# Substitutions in an antibody Fv modelled against PqqD

## The starting design

The target was coenzyme PQQ synthesis protein D (PqqD) from Cecembia lonarensis, or possibly one domain of it. Every structure here was modelled, and each gain, loss or neutral effect was estimated by computation rather than measured.

Target sequence: MHKSIQKETMKVKAESVYRVQEERILFTELGDEGVIYDMGKNDYFSLNETYCSIFLKIRKGLGMAGIVQELVEEYAVDQATCEKEVRDVIQELMKRGFIHEVVA

Starting Fv sequence: VH: QVQLVESGGGVAQPGRSLRLSCAASGFVFIFHRMHWVRQAPGKGLEWVAGIKLKGTTKYYTDSVKGRFTISRDNSRSTLYLDINSLRAEDTAVYYCARAFYPDFISFFDLWGLGTLVTVSS VL: DIQVTQSPSSLSAFVGDRVTITCRASQGISNYLNWYQQKPGRAPKLLISSGNIRQRGVPSRFTASGSGTHFTLTISSLQPEDFATYYCQQTYRSILTAFGGGTKVDIK

This is the structural model for those sequences.
Amino acid sequence: MHKSIQKETMKVKAESVYRVQEERILFTELGDEGVIYDMGKNDYFSLNETYCSIFLKIRKGLGMAGIVQELVEEYAVDQATCEKEVRDVIQELMKRGFIHEVVA
Amino acid sequence: QVQLVESGGGVAQPGRSLRLSCAASGFVFIFHRMHWVRQAPGKGLEWVAGIKLKGTTKYYTDSVKGRFTISRDNSRSTLYLDINSLRAEDTAVYYCARAFYPDFISFFDLWGLGTLVTVSS
Amino acid sequence: DIQVTQSPSSLSAFVGDRVTITCRASQGISNYLNWYQQKPGRAPKLLISSGNIRQRGVPSRFTASGSGTHFTLTISSLQPEDFATYYCQQTYRSILTAFGGGTKVDIK
């Protein structure tokens, strides 16, 4: 039993599902924007309209593909470019520890 | 590939009007707050106006309120600045700038090359 | 209204010198301060965001520090390509913003 297990990279995949780190952060919606209180760092982070929209879609259970689909339909924007920007936002939210990827 | 391109600058007399345009490409325009920043010859940067994603919330520096109108057409990925009642002190290079929150702090991570407005009598 | 004041307004230095530029805010702005470089005839370029986060492609000789009301940008070893004007920008409110007066750096 000497099989090497390759660890999954930190890349955001189209089929990935995420969850909010509810035990670490408190989120407050302020109109189209939001504020996260990071209880572990005792610090506040502002979410602009774009970050807030994506964060809310994650919180209601959409994965990467679902988030992109809703944004493309809502704004009539190019799917490939939208996917790139959504991926960048998700990577930043994960880097900050506000969300995590869920393995099914 | 990712760029902002301003146009519409030129020479105008005091009291006249100009429309500046900024064409965005290579990114999802509607995801970003947009701004105009100007620079008079030999002077520093002056923030002029900003606009949120939907185009309904707009902000201006005091010296241009009532004369300038910022607007955006999200279907055309284009930002505008309508400059009315031009004054000599409006002479400047006008830059289009994209705001983004990758660190949850607003900063201008993409700028155009600017368009020159010259107001002369 | 939050005013930001840069000092000095200009300086001259030799290649290899350590250069420090100061930005002061009229009230506390946490770490909501950014630094830009502008070379003659060009658009400004973001160097450092959020008080100390260096942007991609910015040389490590550029560092920044501070929070609250007192901020600095340091070039640890001035190079010929660093001849430019540097601006700070406060962004304490998400859309309403202001720039400092600028610091022109000339190479002796």

Binder residues are marked HC (heavy chain) or LC (light chain), and unmarked residues belong to the target. Numbering runs sequentially along each chain, not by an antibody scheme.

In CDR-H1, HC Val28, Ile30 and Phe31 lay against a largely helical surface that included Thr50, Leu71, Tyr75, Cys82 and Glu85. HC Arg33, with HC Lys52 and Lys54 of CDR-H2, formed salt bridges to an acidic patch of Asp32, Glu33 and Glu49. In CDR-H3, HC Tyr101 met Asn48 and Tyr51, HC Asp103 paired with Arg96, and HC Phe104 rested on Ser46.

This design was the initial baseline. Each round modified the baseline, the best design so far, and was compared with it.

## The heavy-chain loops and CDR-L3

Round 1 combined HC T57Q and HC Y101M, and predicted binding was improved. HC Met101 kept the tyrosine's contact with Asn48 and its backbone hydrogen bond to Tyr51, so neither needed an aromatic ring. HC position 57, in CDR-H2, had no lasting contact before or after. These contacts did not explain the gain. Both substitutions entered the baseline.

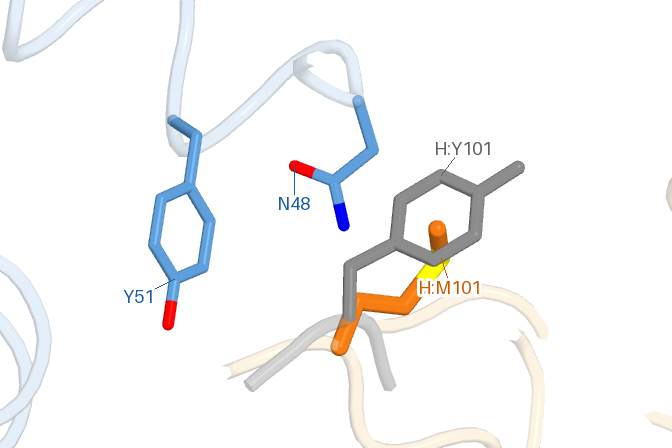
HC Y101M near Asn48 and Tyr51, with the old side chain in gray, the new one in orange and target residues in blue. In every panel, a dashed line is a polar contact in that particular model; the description keeps to bonds found in a majority of the models.

In round 2, HC F31L with LC R93D was predicted to be severely damaging, and the variant could not be placed reliably. HC Phe31 had lain among Thr50, Leu71, Tyr75, Cys82 and Glu85, while LC Arg93 in CDR-L3 had paired with Asp43. Either a smaller hydrophobic side chain or a reversed charge could have been responsible.

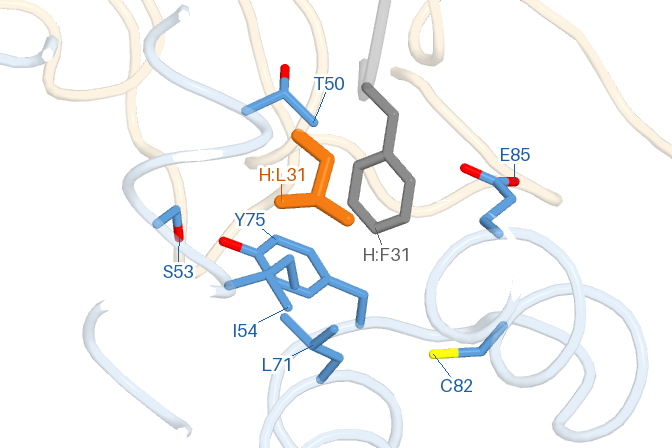
HC F31L with Thr50, Leu71, Tyr75, Cys82 and Glu85.

With HC H32F and HC K52E in round 3, the modelled interaction got much weaker, and no dependable arrangement emerged. Phenylalanine could not reproduce the hydrogen bond from HC His32 to Glu85. Glutamate replaced a lysine that had paired with Glu33 and touched Glu49, probably turning attraction into repulsion.

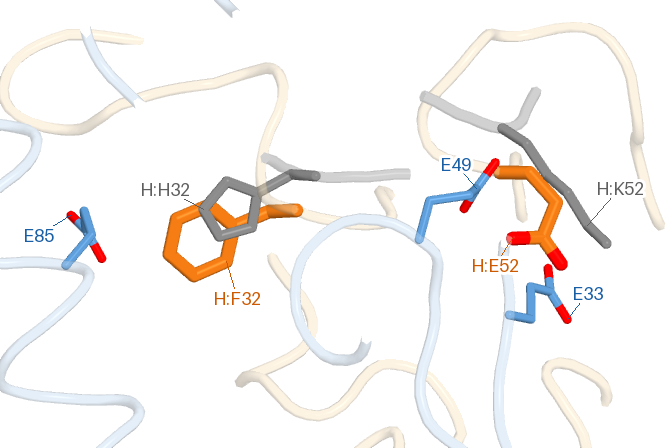
HC K52E and HC H32F with Glu33, Glu49 and Glu85.

Round 4, HC K52Q with HC L53F, was predicted to diminish binding sharply. The binder's position became uncertain. Glutamine removed the charge that paired with Glu33, and phenylalanine added bulk where HC Leu53 had fitted against Glu49 and Thr50. Their effects could not be separated.

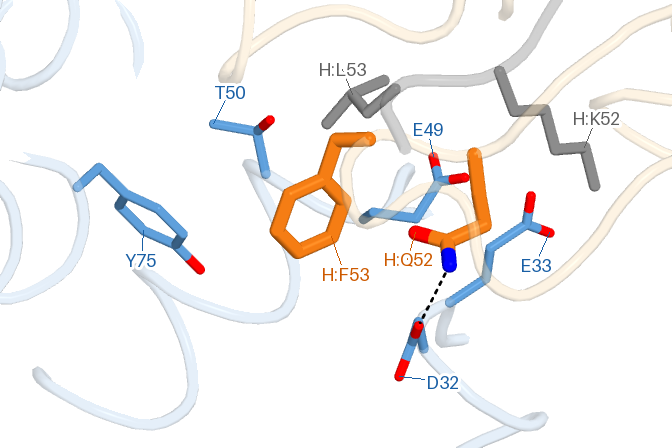
HC L53F and HC K52Q with Asp32, Glu33, Glu49 and Thr50.

## CDR-H3 beside Tyr51 and Glu92

The round 5 variant, HC P102N with HC F104V, was expected to be a weaker binder. In the baseline, HC Phe104 touched Ser46, Leu47, Tyr51, Leu93, Arg96 and Phe98. Valine reached only Ser46, which suggested it was too small for this largely hydrophobic pocket. HC Asn102 lay against Tyr51, whereas proline had met Glu92. The binder also shifted, losing the backbone hydrogen bonds from HC Phe31 to Thr50 and from HC Met101 to Tyr51.

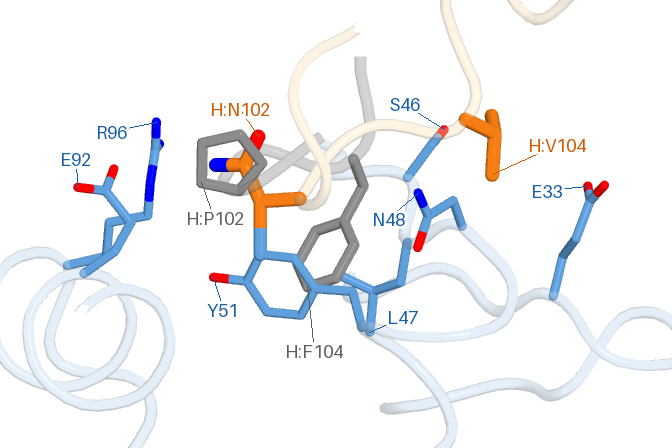
HC F104V and HC P102N near Ser46, Leu47, Tyr51 and Glu92, with the old binder overlaid on the new pose.

Round 6 introduced HC P102K alone, which was predicted to boost binding. The lysine only grazed Glu92, so a direct charge pair did not explain the result. Its neighbour HC Asp103 gained a backbone hydrogen bond to Glu92 and exchanged Arg96 for Lys95 as its salt-bridge partner. Replacing the rigid proline may have let the loop settle differently. The substitution was carried forward.

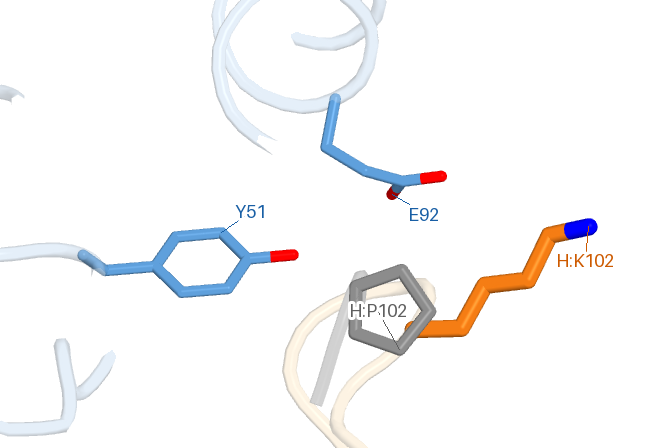
HC P102K with Tyr51 and Glu92.

## Side chains around Glu49, Glu85 and Phe98

Predicted binding was greatly reduced by HC H32Y and HC L53Y in round 7. HC Tyr32 still hydrogen-bonded to Glu85, and HC Tyr53 reached Asp32 and Glu49 but left Thr50. The binder moved, separating HC Phe31 from Cys82, HC Lys52 from Glu49 and HC Met101 from its resting place against Tyr51. The larger rings may have fitted only by displacing other contacts.

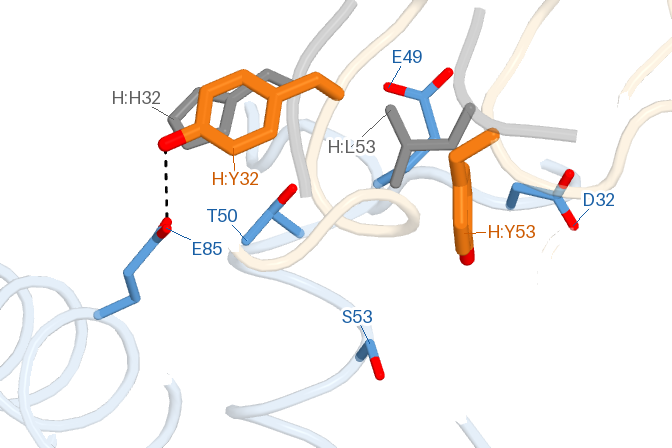
HC L53Y and HC H32Y with Asp32, Glu49, Thr50 and Glu85.

Round 8 paired HC F27L with HC F104I, giving what was expected to be a far weaker binder. Its placement was unreliable. HC Phe27 in CDR-H1 had merely brushed Thr81 and Glu85, whereas HC Phe104 had sat among Phe45, Leu47, Tyr51, Arg96 and Phe98. Losing the latter ring was the likelier cause, although HC Phe27 might have supported its own loop.

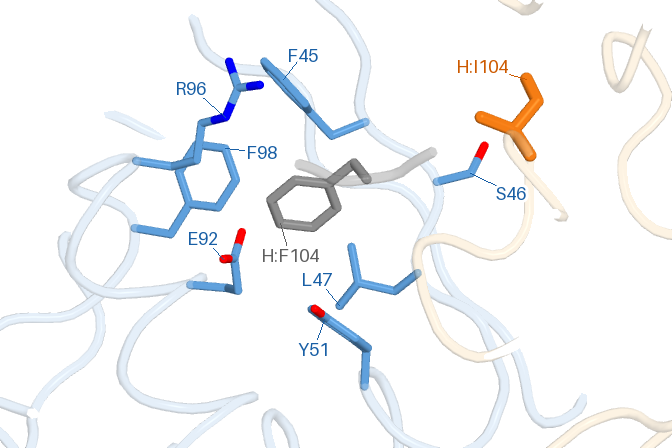
HC F104I near Phe45, Leu47, Tyr51, Arg96 and Phe98, with the variant overlaid on the earlier pose.

## CDR-H3, CDR-L1 and the rim of the site

In round 9, HC A99E with LC Y32K was predicted to be highly advantageous. Neither position, in CDR-H3 and CDR-L1 respectively, held a persistent target contact before or after. Elsewhere, HC Lys52 gained salt bridges to Asp32 and Glu49, and HC Gln57 hydrogen-bonded to Asp32, which HC Lys54 released. HC Asp103 lost both its Lys95 pairing and an unfavourable closeness to Glu92. The effect appeared indirect and could not be assigned to either substitution. Both joined the baseline.

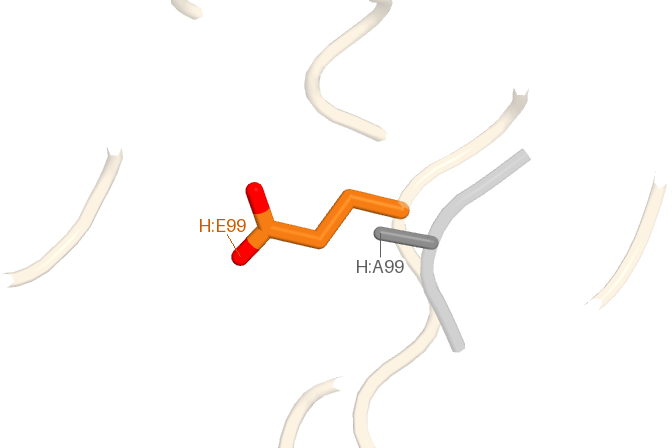
HC A99E, with no target residue close enough to be drawn.

HC V28I and HC L53T left predicted binding essentially unchanged in round 10. Isoleucine preserved valine's contacts with Val77, Thr81, Cys82 and Glu85. The small, polar threonine added hydrogen bonding to Glu49, but HC Lys52 lost its salt bridge to that residue, perhaps offsetting the gain. The baseline was retained.

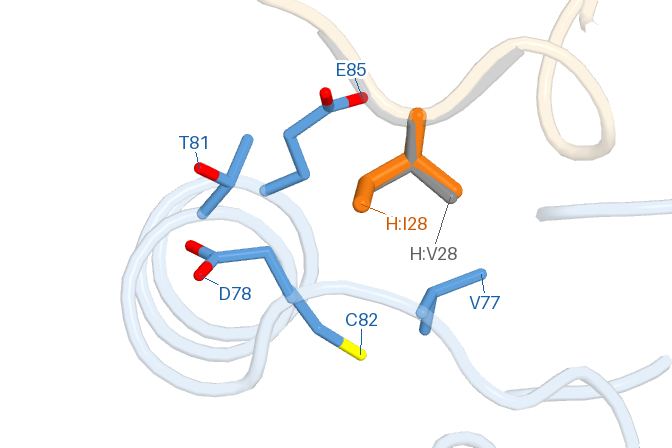
HC V28I with Val77, Thr81, Cys82 and Glu85.

## The Phe45 and Leu71 surfaces and the acidic patch

Round 11 tested HC F104E alone, and the modelled interaction got far weaker. No trustworthy complex was obtained. The phenylalanine had been surrounded by Phe45, Leu47, Tyr51, Leu93, Arg96 and Phe98. A carboxylate would be costly to bury there, even near an arginine. Together with the valine and isoleucine variants, this suggested a need for a large hydrophobic ring.

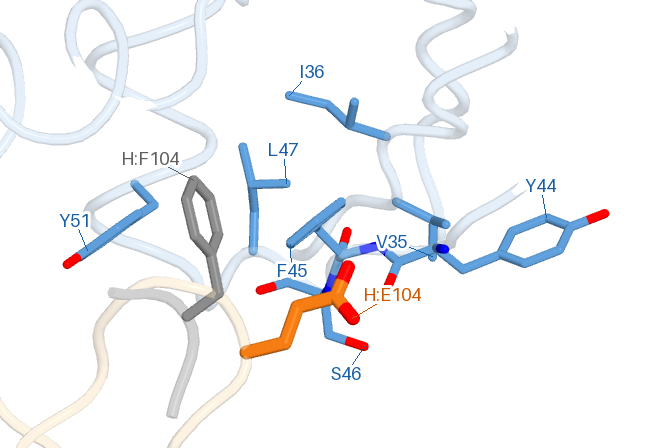
HC F104E near Phe45, Ser46, Leu47 and Tyr51, with the variant overlaid on the earlier pose.

The round 12 pair, HC F31L and HC K52L, was predicted to diminish binding substantially. HC Leu31 kept the backbone hydrogen bond to Thr50 and still touched Leu71, but no longer reached Cys82 or Glu85. HC Leu52 touched Glu49 yet could form none of lysine's salt bridges, and HC Gln57 lost its bond to Asp32. Both losses plausibly contributed.

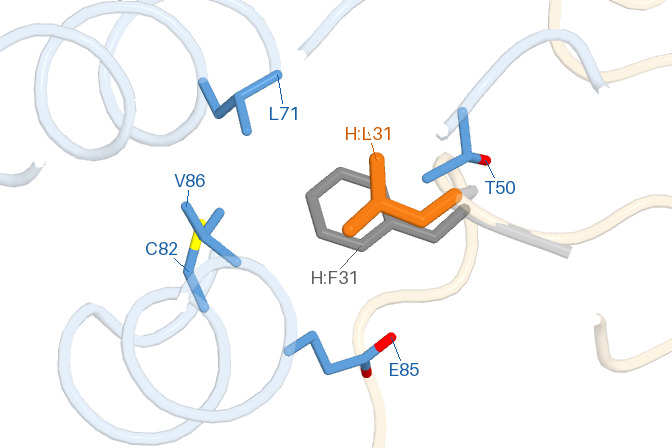
HC F31L with Thr50, Leu71, Cys82 and Glu85.

In round 13, HC G26Q with LC S94T was predicted to be tolerated, with no clear change. HC position 26, at the edge of CDR-H1, only skimmed Thr81 with either residue. In CDR-L3, threonine kept serine's hydrogen bond to Glu33, consistent with their shared hydroxyl. Neither substitution was adopted.

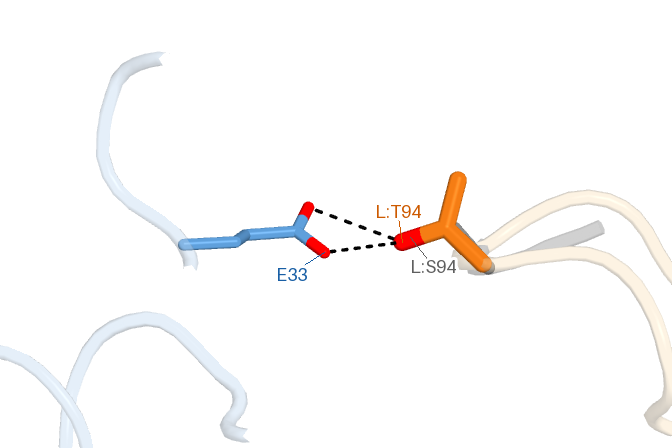
LC S94T with Glu33.

Round 14 brought together HC F31A and HC L53D, and predicted binding was markedly reduced. Alanine gave up the contacts with Leu71, Cys82 and Glu85 and the backbone bond to Thr50. HC Asp53 formed hydrogen bonds with Glu49 and Thr50 but put a negative charge beside Glu49. The new bonds apparently could not compensate for the missing ring, the repulsion or both.

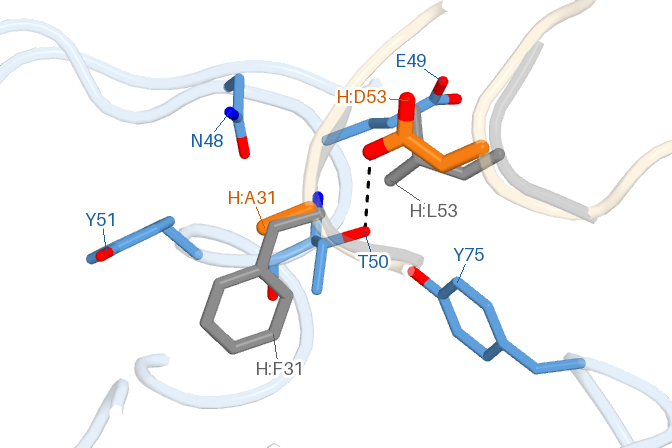
HC F31A and HC L53D near Glu49, Thr50 and Tyr75, with the old binder overlaid on the new pose.

## Tyr75 and the charged contacts

HC I30W with HC D103A, in round 15, was predicted to be strongly damaging. Tryptophan extended beyond Tyr75 to Val77 and Cys82, while HC Val28 lost those latter contacts and its backbone bond to Glu85, suggesting crowding. HC Asp103 had been paired with Arg96 again in the baseline. Alanine removed that salt bridge, and the backbone bond to Glu92 disappeared too.

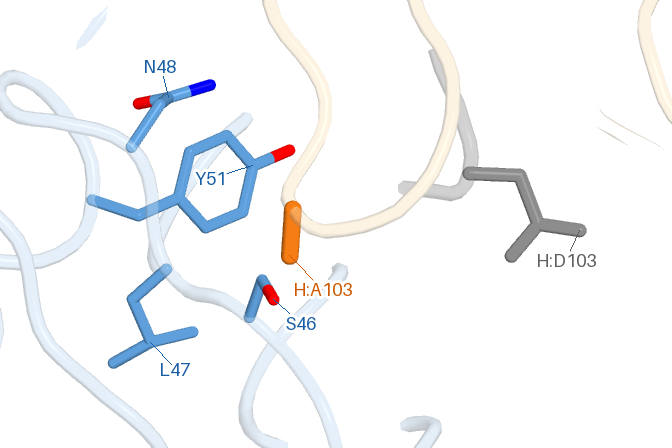
HC D103A near Ser46, Leu47, Asn48 and Tyr51, with the old binder overlaid on the new pose.

After HC R33K in round 16, the modelled interaction was about as strong as before. Lysine kept the salt bridge to Glu33 but not the one to Glu49. HC Lys52 also lost its pairing with Glu49, and LC Ser94 its bond to Glu33. A positive charge beside Glu33 seemed sufficient at this position. The baseline kept arginine.

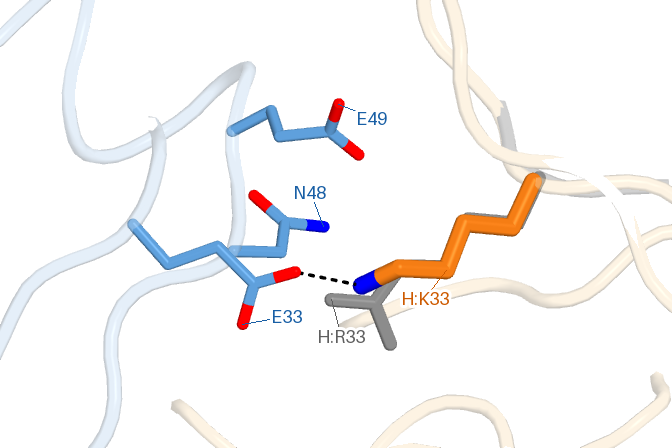
HC R33K with Glu33, Asn48 and Glu49.

Round 17 combined HC K52R and HC K102W, and the variant was expected to be a much weaker binder. It could not be positioned with any certainty. Arginine preserved the charge but may have fitted poorly among Asp32, Glu33 and Glu49. Alternatively, tryptophan may have been too bulky where HC Lys102 had only lightly touched Tyr51 and Glu92.

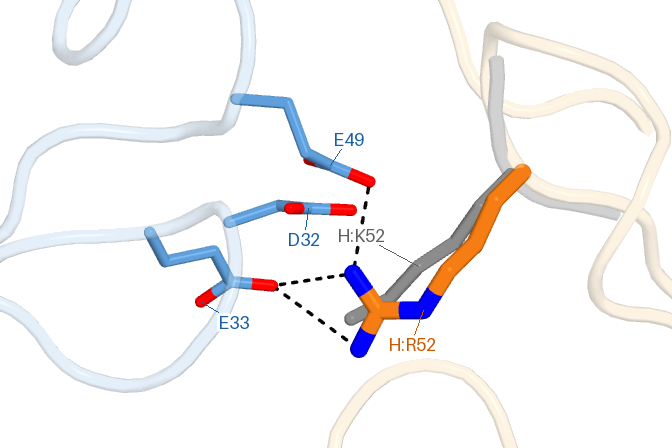
HC K52R with Asp32, Glu33 and Glu49.

## What the predictions favoured at this site

The best design was the baseline established in round 9, carrying HC T57Q, A99E, Y101M and P102K, together with LC Y32K. Its interface was modelled with confidence, and its predicted binding was greatly improved over the start.

Final Fv sequence: VH: QVQLVESGGGVAQPGRSLRLSCAASGFVFIFHRMHWVRQAPGKGLEWVAGIKLKGTQKYYTDSVKGRFTISRDNSRSTLYLDINSLRAEDTAVYYCAREFMKDFISFFDLWGLGTLVTVSS VL: DIQVTQSPSSLSAFVGDRVTITCRASQGISNKLNWYQQKPGRAPKLLISSGNIRQRGVPSRFTASGSGTHFTLTISSLQPEDFATYYCQQTYRSILTAFGGGTKVDIK

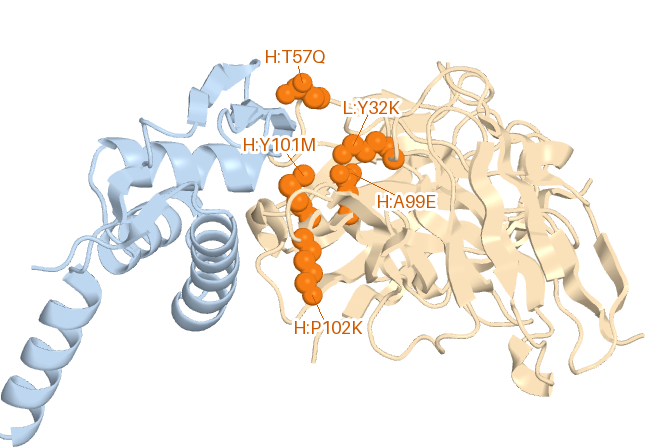
The whole final complex, with the target in pale blue, the binder in pale orange and side chains that differ from the start as orange spheres.

The predictions favoured aromatic anchors: HC Phe104 in the pocket around Phe45, Leu47, Tyr51 and Phe98, and HC Phe31 against Thr50, Leu71 and Cys82. At the acidic patch they favoured lysine at HC position 52 and either arginine or lysine at HC position 33. The evidence for HC Phe31 and Lys52 came only from paired substitutions.

Supporting contacts came from a branched hydrophobic residue at HC position 28, HC His32 at Glu85, HC Gln57 at Asp32, HC Met101 at Asn48 and Tyr51, HC Asp103 at Arg96, and a hydroxyl at LC position 94 facing Glu33. Leucine or threonine suited HC position 53, and lysine was preferred to proline at HC position 102. The predicted gains came from positions with little or unchanged direct contact.

The predictions argued against shrinking either anchor, placing an acid in the hydrophobic pocket or beside the acidic patch, and, less certainly, adding larger rings at HC positions 30, 32, 53 or 102.